# Fitting a nanobody to a YokE-like PH domain

The surface this nanobody covers is a run of beta strands flanked by short helices, offering exposed backbone, aromatic and aliphatic side chains, and some polar groups. It belongs to a YokE-like PH domain-containing protein from an unclassified Butyrivibrio. All structures and binding changes here come from a computer model's assessment of predicted interfaces, and none is measured.

Target sequence: MAKVGPELMNEMLNPLLQNGETYEAAAYAELTPKFPIMMYFGALGALLGGAPRPCFIGLTQSKINYVIFGGLKNDKIMGTGSINLNEITKVKISDKLFVKRAAIKVEKKKTVFSIRKKLKNIPDQERSLQIIIDRLSALSESLKKTA

Starting nanobody: EVQLQASGGGLVQAGGSLRLSCAASGRTFSLLGMAWFRQAPGKEREFVTAILLRTGSTSYTDSVKGRFTISRDNAKNTVYLEMNSLKPEDTAVYYCATPNGRIFILGAGPGAMDYWGQGTQVTVSS

This is the structural model for those sequences.
């Protein structure tokens, strides 16, 4: 069974690295689709509704990269994204029972990840989550002081 | 700010081939993907194909699968559309486009695109 695990995560995230970058953390998450769903996901997205999209996220020195995947074997890349940390204008982190939710705003656009606290097939998930959340929390505090 | 320049259109007979180019300039290091759309007279702009620039992953509308190939040359900031086995129904103005967002979805419609090249006319005679 093609499993959501470290090998697949590295295979999907590594091509997004640019010169000299490395991932400080990488984790499984789910992207909450924001409107308009038809504009970004087309007719297939309308069929699936607003269901969360599985993704891998990776934190580099300057960015959060992410790969949205799907398909019957969870091995088909459906899209990619990248958020420059220095362009973030607001971060809100919410602690839920099984996930931490990170709402990240760049200008008028919001990206929302629900990052699982634990995953059986990704032993480093909990550590990676903490690294990502610590970085986003520090950024959130910095943005409050300059606002 | 990204500027897109589409070129390579022309008049060909059915069964012929053309190669379109979309060259990007400006803030190209942030580009995630490129899509081709086409618009026939009196029709809405429709998705043809797209490529994710970092992974090479592609998507094609059903009517062009097996005949069209999208490819990339990241060193030149250029995306290509090889069109083979052309049919009269492929006649359209072809546009390349990319979003000004932090996400690119393969198969996204024209409303998701913020930067558009000028069109290049493809005419396929029978």
């Amino acid at each position: 069974m093609a499993k959501v695990g470290p090998e697949l995560m590295n295979e999907m995230l590594n091509p997004l690295l640019q010169n000299g970058e490395t991932y400080e953390a990488a984790a499984y998450a789910e992207l909450t689709p924001k409107f308009p769903i038809m504009m970004y996901f087309g007719a297939l997205g309308a069929l699936l509704g607003g269901a969360p999209r599985p993704c891998f996220i990776g934190l580099t020195q300057s960015k959060i990269n992410y790969v949205i995947f799907g398909g019957l074997k969870n091995d088909k890349i459906m899209g990619t994204g990248s958020i420059n940390l220095n362009e973030i204008t607001k971060v809100k982190i919410s602690d839920k029972l099984f996930v931490k939710r990170a709402a990240i705003k760049v200008e008028k656009k919001k990206t929302v990840f629900s990052i699982r606290k634990k995953l059986k097939n990704i032993p480093d998930q909990e550590r990676s989550l903490q690294i990502i959340i610590d970085r986003l929390s520090a950024l959130s505090e910095s943005l409050k002081k300059t606002a | 700010e990204v500027q897109l320049q589409a070129s390579g259109g022309g008049l060909v007979q059915a069964g012929g081939s053309l190669r379109l180019s979309c060259a990007a300039s400006g803030r190209t290091f942030s580009l995630l993907g490129m899509a081709w759309f086409r618009q026939a007279p009196g029709k809405e702009r429709e998705f043809v194909t797209a490529i994710l620039l970092r992974t090479g992953s592609t998507s094609y509308t059903d009517s062009v699968k097996g005949r069209f190939t999208i490819s990339r040359d990241n060193a030149k900031n250029t995306v290509y559309l090889e069109m083979n086995s052309l049919k009269p129904e492929d006649t359209a103005v072809y546009y390349c486009a990319t979003p000004n967002g932090r996400i690119f979805i393969l198969g996204a419609g024209p409303g998701a695109m913020d930067y558009w090249g000028q069109g290049t006319q493809v005419t396929v005679s029978s």

Residues are numbered sequentially along each chain, without an antibody numbering scheme. Every substitution is in the binder, and each variant is built on and compared with the running best, initially the starting design.

## The binder loops and the aromatic patch

In CDR2, L52 rests on the target's G79, while I103 in CDR3 lies against the target's Y40, Y66 and I68. Are L52->R and I103->T tolerated together? No, predicted affinity falls sharply, and the model finds no reliable pose. A buried charge or a smaller, more polar side chain could each spoil hydrophobic packing, but the pair hides which matters more.

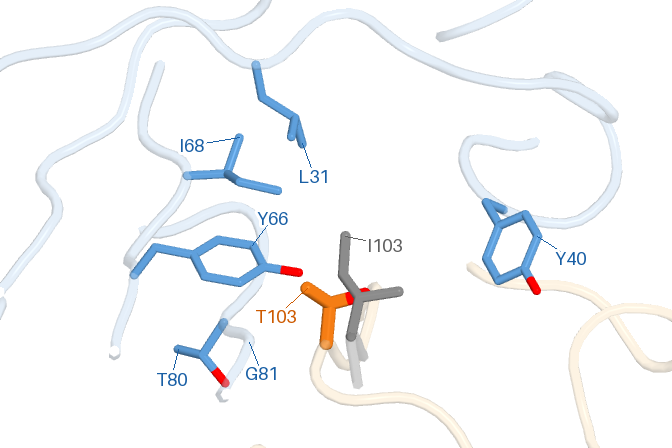
I103->T, with the variant laid onto the earlier design's pose near target Y40, Y66 and I68; the old side chain is gray, the new one orange and the target's residues blue. Throughout, dashed lines are the polar contacts of just the one model drawn; only those that persist from model to model count as bonds in the text.

Later in CDR3, A112 sits against the target's Y40. What's the likely effect of A112->M? Likely a loss in binding. The placement of the binder becomes uncertain, perhaps because methionine needs more room than the ring leaves.

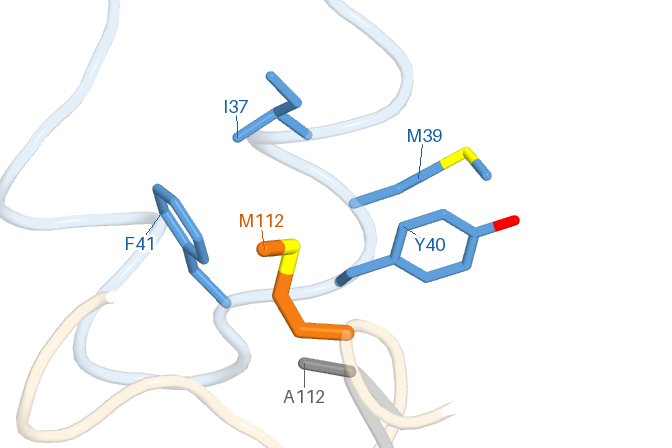
A112->M near target M39, Y40 and F41.

The binder's I105 touches target Y40 and F41, sharing Y40 with A112. Is a variant with I105->V and A112->G a weaker or stronger partner? Weaker, the prediction suggests, with no dependable pose. Both substitutions remove carbon from the aromatic patch, and glycine may also loosen the loop.

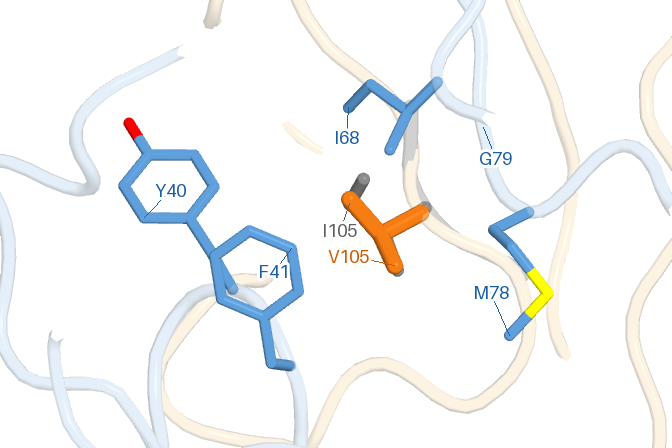
I105->V near target Y40, F41 and I68.

## The edge around target Q18

R27 in CDR1 has no lasting contact with the target. Does R27->I weaken the interaction? No, the modelled interaction is essentially unaffected, and the starting design stays. Isoleucine makes no steady contact either, which probably explains the indifference. Elsewhere, binder S30 takes over from F29 in hydrogen bonding to target Q18, and binder R102 stops packing against target S82.

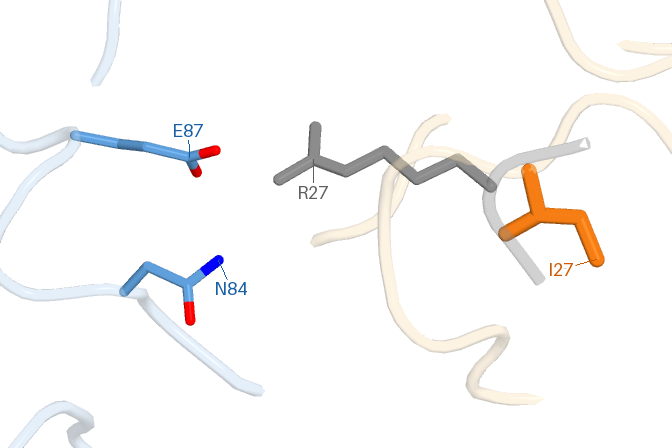
R27->I with target N84 and E87.

R54 in CDR2 leans on the target's L16 and Q18. Is R54->Y tolerated without loss of affinity? Yes, and predicted affinity even improves. Tyrosine both packs against Q18 and hydrogen bonds to it, although the backbone bond from binder F29 to Q18 disappears. A rigid ring with a polar tip seems to suit this partly polar edge. This variant becomes the running best.

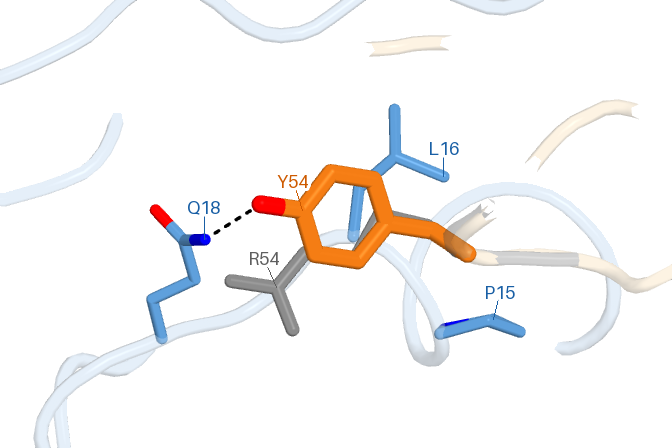
R54->Y beside target P15, L16 and Q18.

## CDR3 along the target strand

The binder's F29 now only grazes target Q18, while L106 in CDR3 pairs its backbone with target M78 and packs against that residue. What's the likely effect of F29->Y with L106->I? Likely a large loss in binding, and no credible pose emerges. Branching next to the backbone at 106 might disturb the pairing, though the tyrosine could also be responsible.

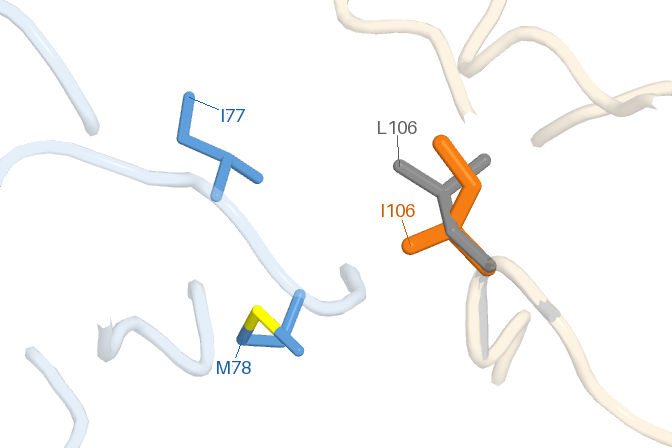
L106->I beside target I77 and M78.

The binder's F104 forms a backbone hydrogen bond with the backbone of target T80. Is the F104->I variant a weaker or stronger partner? Much weaker, according to the model, which cannot place it with confidence. Isoleucine has the same backbone groups, so that contact does not explain the result. The ring may help hold CDR3 in shape.

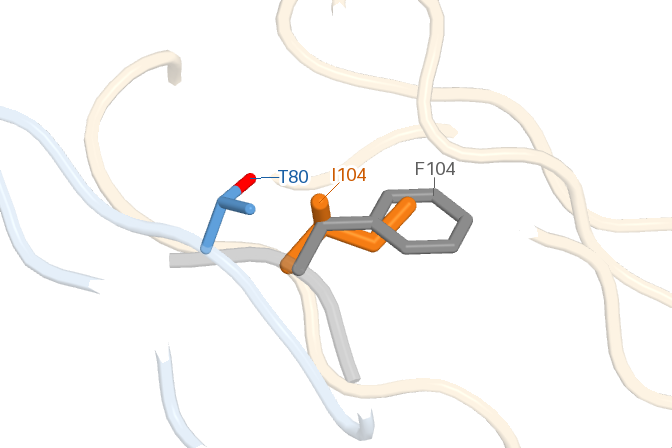
F104->I next to target T80.

In the running best, binder I103 nestles against target Y66 and I68. Does I103->Q weaken the interaction? Yes, it weakens the predicted interaction. Glutamine still touches Y66 and adds a hydrogen bond to it, but leaves I68, and binder I105 loses contact with target Y40. The new bond apparently cannot repay the cost of placing an amide in a hydrophobic recess.

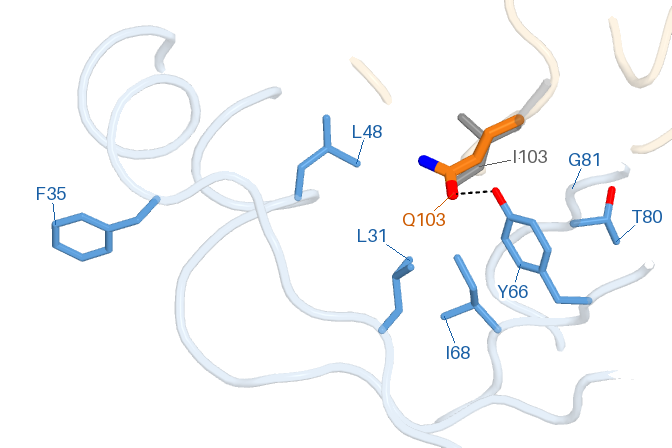
I103->Q among target Y66, I68 and T80.

## CDR2 and CDR3 side by side

The binder's Y54 packs and hydrogen bonds at target Q18, whereas A108 in CDR3 has no steady contact at this stage. Are Y54->K and A108->G tolerated together? No, much of the predicted affinity is lost, along with any reliable pose. Giving up the helpful ring is a plausible cause, but glycine may also make CDR3 too flexible.

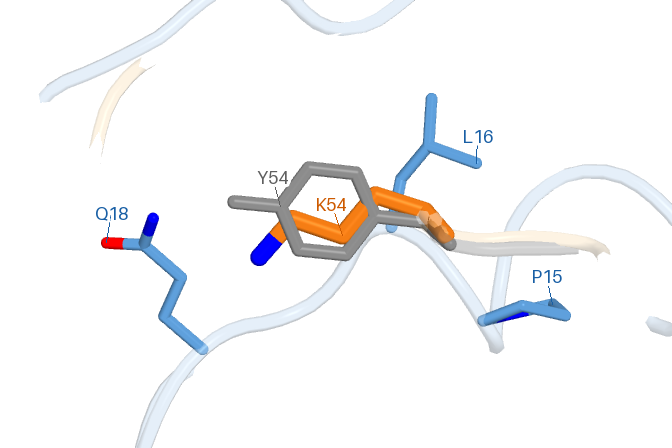
Y54->K near target P15, L16 and Q18.

In CDR2, L52 covers target G79 and S57 touches target I77. What's the likely effect of L52->M with S57->D? Likely a loss in binding. Methionine spreads across target I77, G79 and T80, aspartate still touches I77, and binder R102 loses its salt bridge to target E87. A charge against isoleucine may outweigh the broader packing, though neither substitution is tested alone.

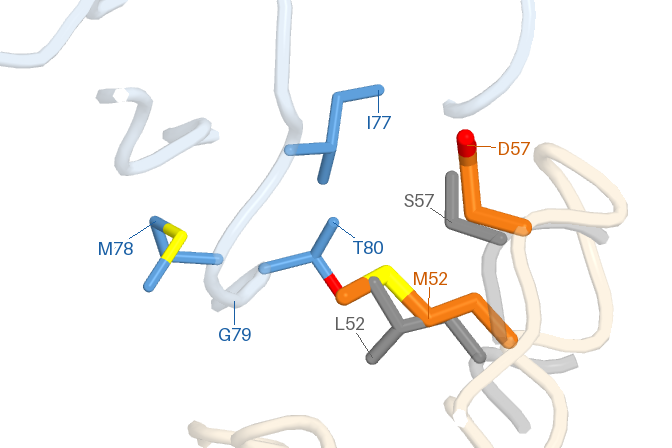
L52->M and S57->D along target I77, G79 and T80.

Is a variant with only S57->T, changing that same contact with target I77, a weaker or stronger partner? Apparently neither, in the prediction, so serine stays. Threonine just brushes I77, and probably passes because it remains small, polar and uncharged.

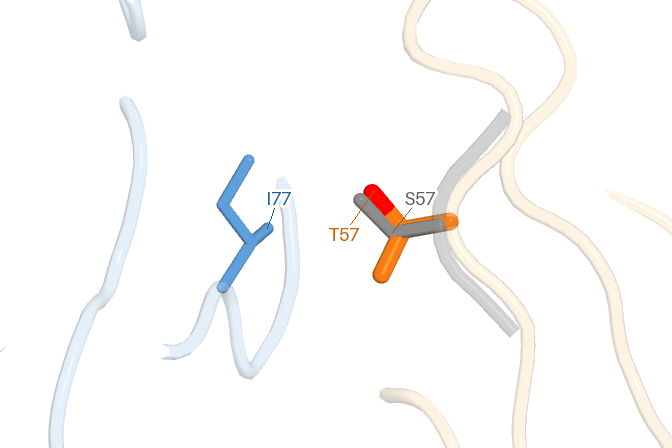
S57->T beside target I77.

The binder's R102 pairs its backbone with target S82, forms a salt bridge with E87 and touches V106, while binder I105 rests on target Y40. Do R102->N and I105->M together weaken the interaction? No, the computed interaction is essentially unaffected, and neither is carried forward. Asparagine keeps the S82 pairing, hydrogen bonds through its backbone to target Y66 and touches I83. Methionine shifts onto target F41, I68 and M78. The salt bridge seems dispensable, at least with these contacts in its place.

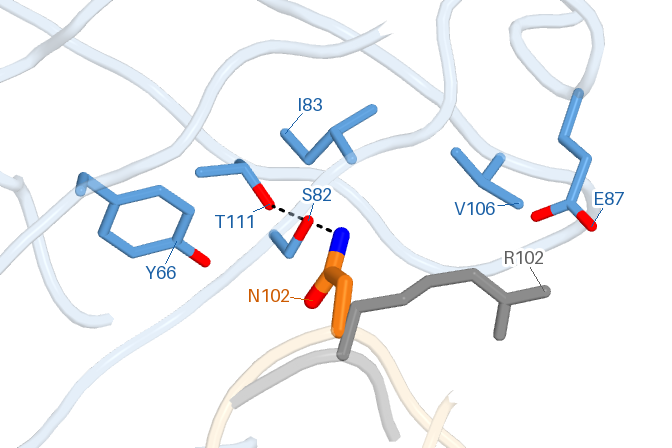
R102->N near target Y66, S82, I83 and E87.

With binder L52 on target G79 and binder R102 engaging target S82, E87 and V106, are L52->Y and R102->A tolerated? No, predicted affinity drops steeply and the pose is unresolved. Tyrosine may be too bulky for the space over G79, or alanine may leave too little side chain at 102.

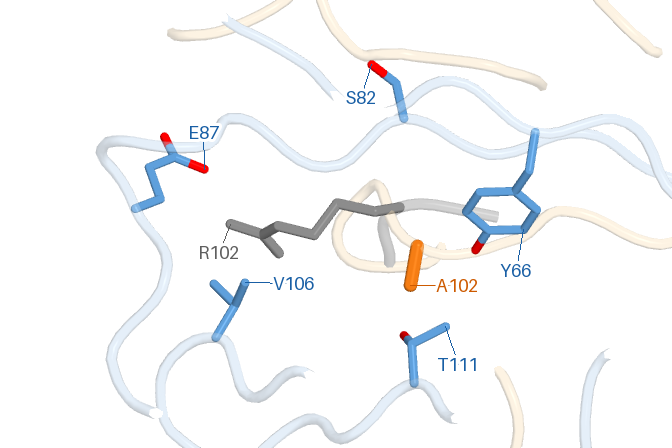
R102->A near target S82, E87 and V106.

## Target I77 and the strand beyond

What's the likely effect of S57->R, replacing the binder's serine against target I77? Likely a large loss in binding. No trustworthy pose remains, and a long, charged side chain is presumably hard to accommodate beside this hydrophobic residue.

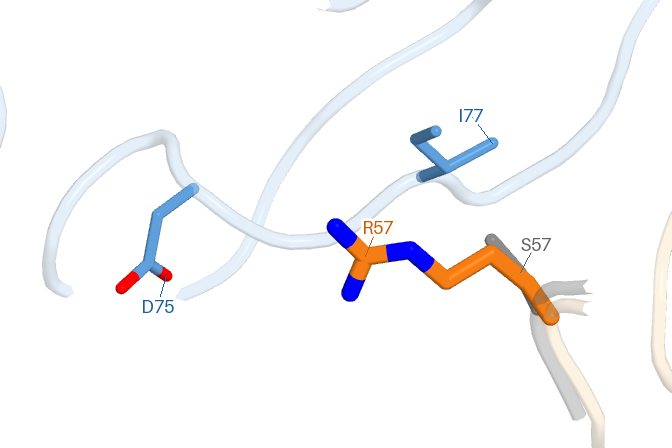
S57->R near target D75 and I77.

Is S57->G, which removes the side chain touching target I77, a route to a weaker or stronger partner? Weaker, the model indicates. Glycine has no steady hold on the target, although binder L52 gains contact with target T80. Some side chain seems useful here, for contact or for steadying the loop.

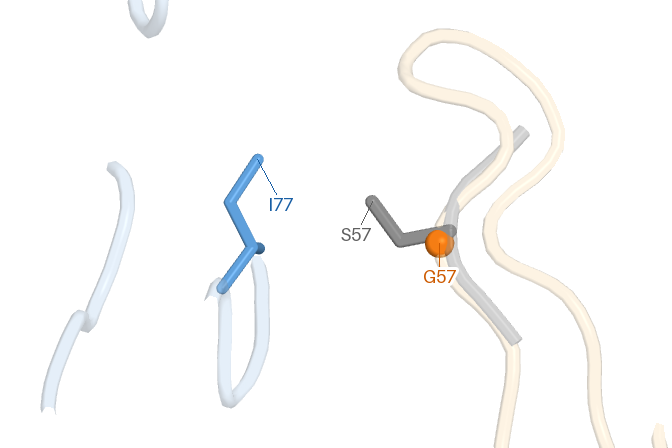
S57->G beside target I77.

Does S57->Y, putting a ring where the serine meets target I77, weaken the interaction? Yes, the modelled interaction weakens. Tyrosine touches I77, but binder L52 leaves target G79 and binder T55 leaves I77. The ring probably props its neighbours away from the surface.

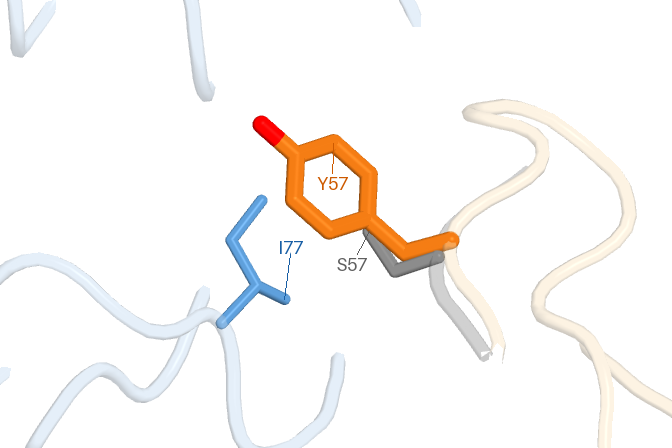
S57->Y beside target I77.

T55 in CDR2 also lies against target I77. Is T55->V tolerated without loss of affinity? Yes, and computed affinity even rises. Valine keeps I77 and reaches target P15, L16 and T80. It is nearly the shape of threonine, with a methyl replacing the hydroxyl, so the gain likely reflects a better match to these largely nonpolar surroundings. This variant, carrying Y54 and V55, becomes the running best.

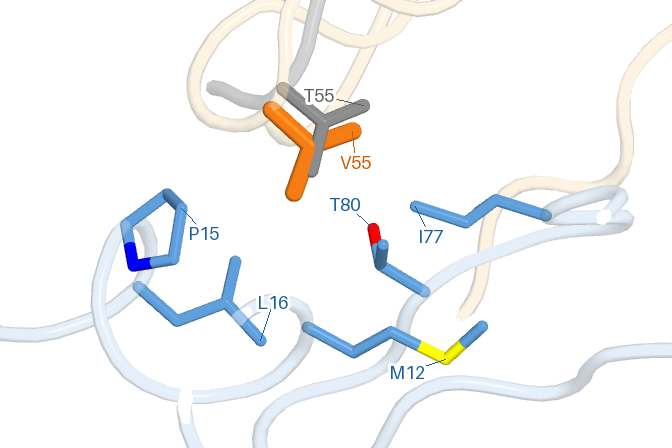
T55->V among target P15, L16, I77 and T80.

In CDR3, P99 only skims target Y40, while R102 holds its backbone pairing with target S82 and its salt bridge to E87. What's the likely effect of P99->D with R102->Q? Likely a gain in binding, and both are kept. Aspartate makes no steady contact, glutamine retains the S82 pairing without the salt bridge, and binder I103 loses its packing on target Y66. These contacts do not explain the gain. The loop may settle more comfortably, but neither substitution can be credited alone.

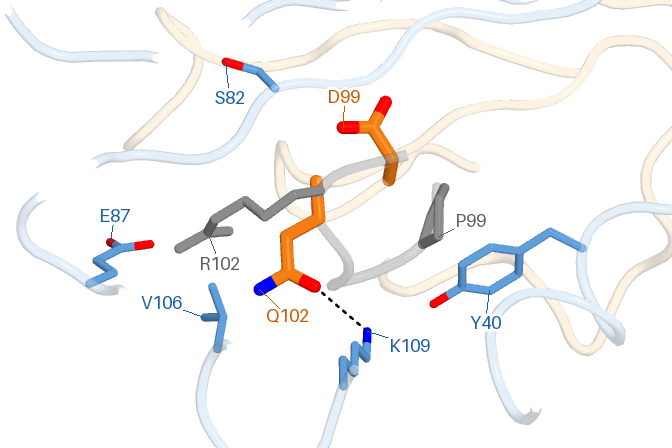
R102->Q and P99->D with target Y40, S82 and E87.

## The interface as a whole

The overall best carries R54->Y, T55->V, P99->D and R102->Q. It is predicted to bind far better than the starting design, with a confidently modelled interface.

Final nanobody: EVQLQASGGGLVQAGGSLRLSCAASGRTFSLLGMAWFRQAPGKEREFVTAILLYVGSTSYTDSVKGRFTISRDNAKNTVYLEMNSLKPEDTAVYYCATDNGQIFILGAGPGAMDYWGQGTQVTVSS

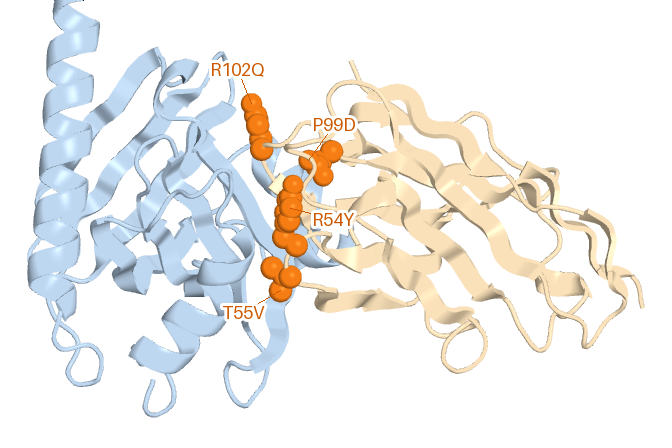
The whole final complex, with the target pale blue, the binder pale orange and side chains that differ from the start as orange spheres.

The predictions favor a CDR3 that pairs with the target's strand, through the backbones of binder 102, 104 and 106 against target S82, T80 and M78. Phenylalanine is preferred to isoleucine at 104, and leucine is the safer choice at 106. Position 102 can do without its positive charge, with glutamine favored in combination with D99. The target's aromatic patch calls for hydrophobic partners: binder I103, I105, A108 and A112 gather on Y40, and I105 also meets F41.

In CDR2, the predictions favor tyrosine at 54 against target L16 and Q18, valine at 55 against I77 and T80, and a small, uncharged serine or threonine at 57. Leucine remains the safest choice at 52, over target G79, though its replacements appear only in pairs. The things to avoid are polar residues at 103, bulk at 112, and charge, bulk or glycine at 57.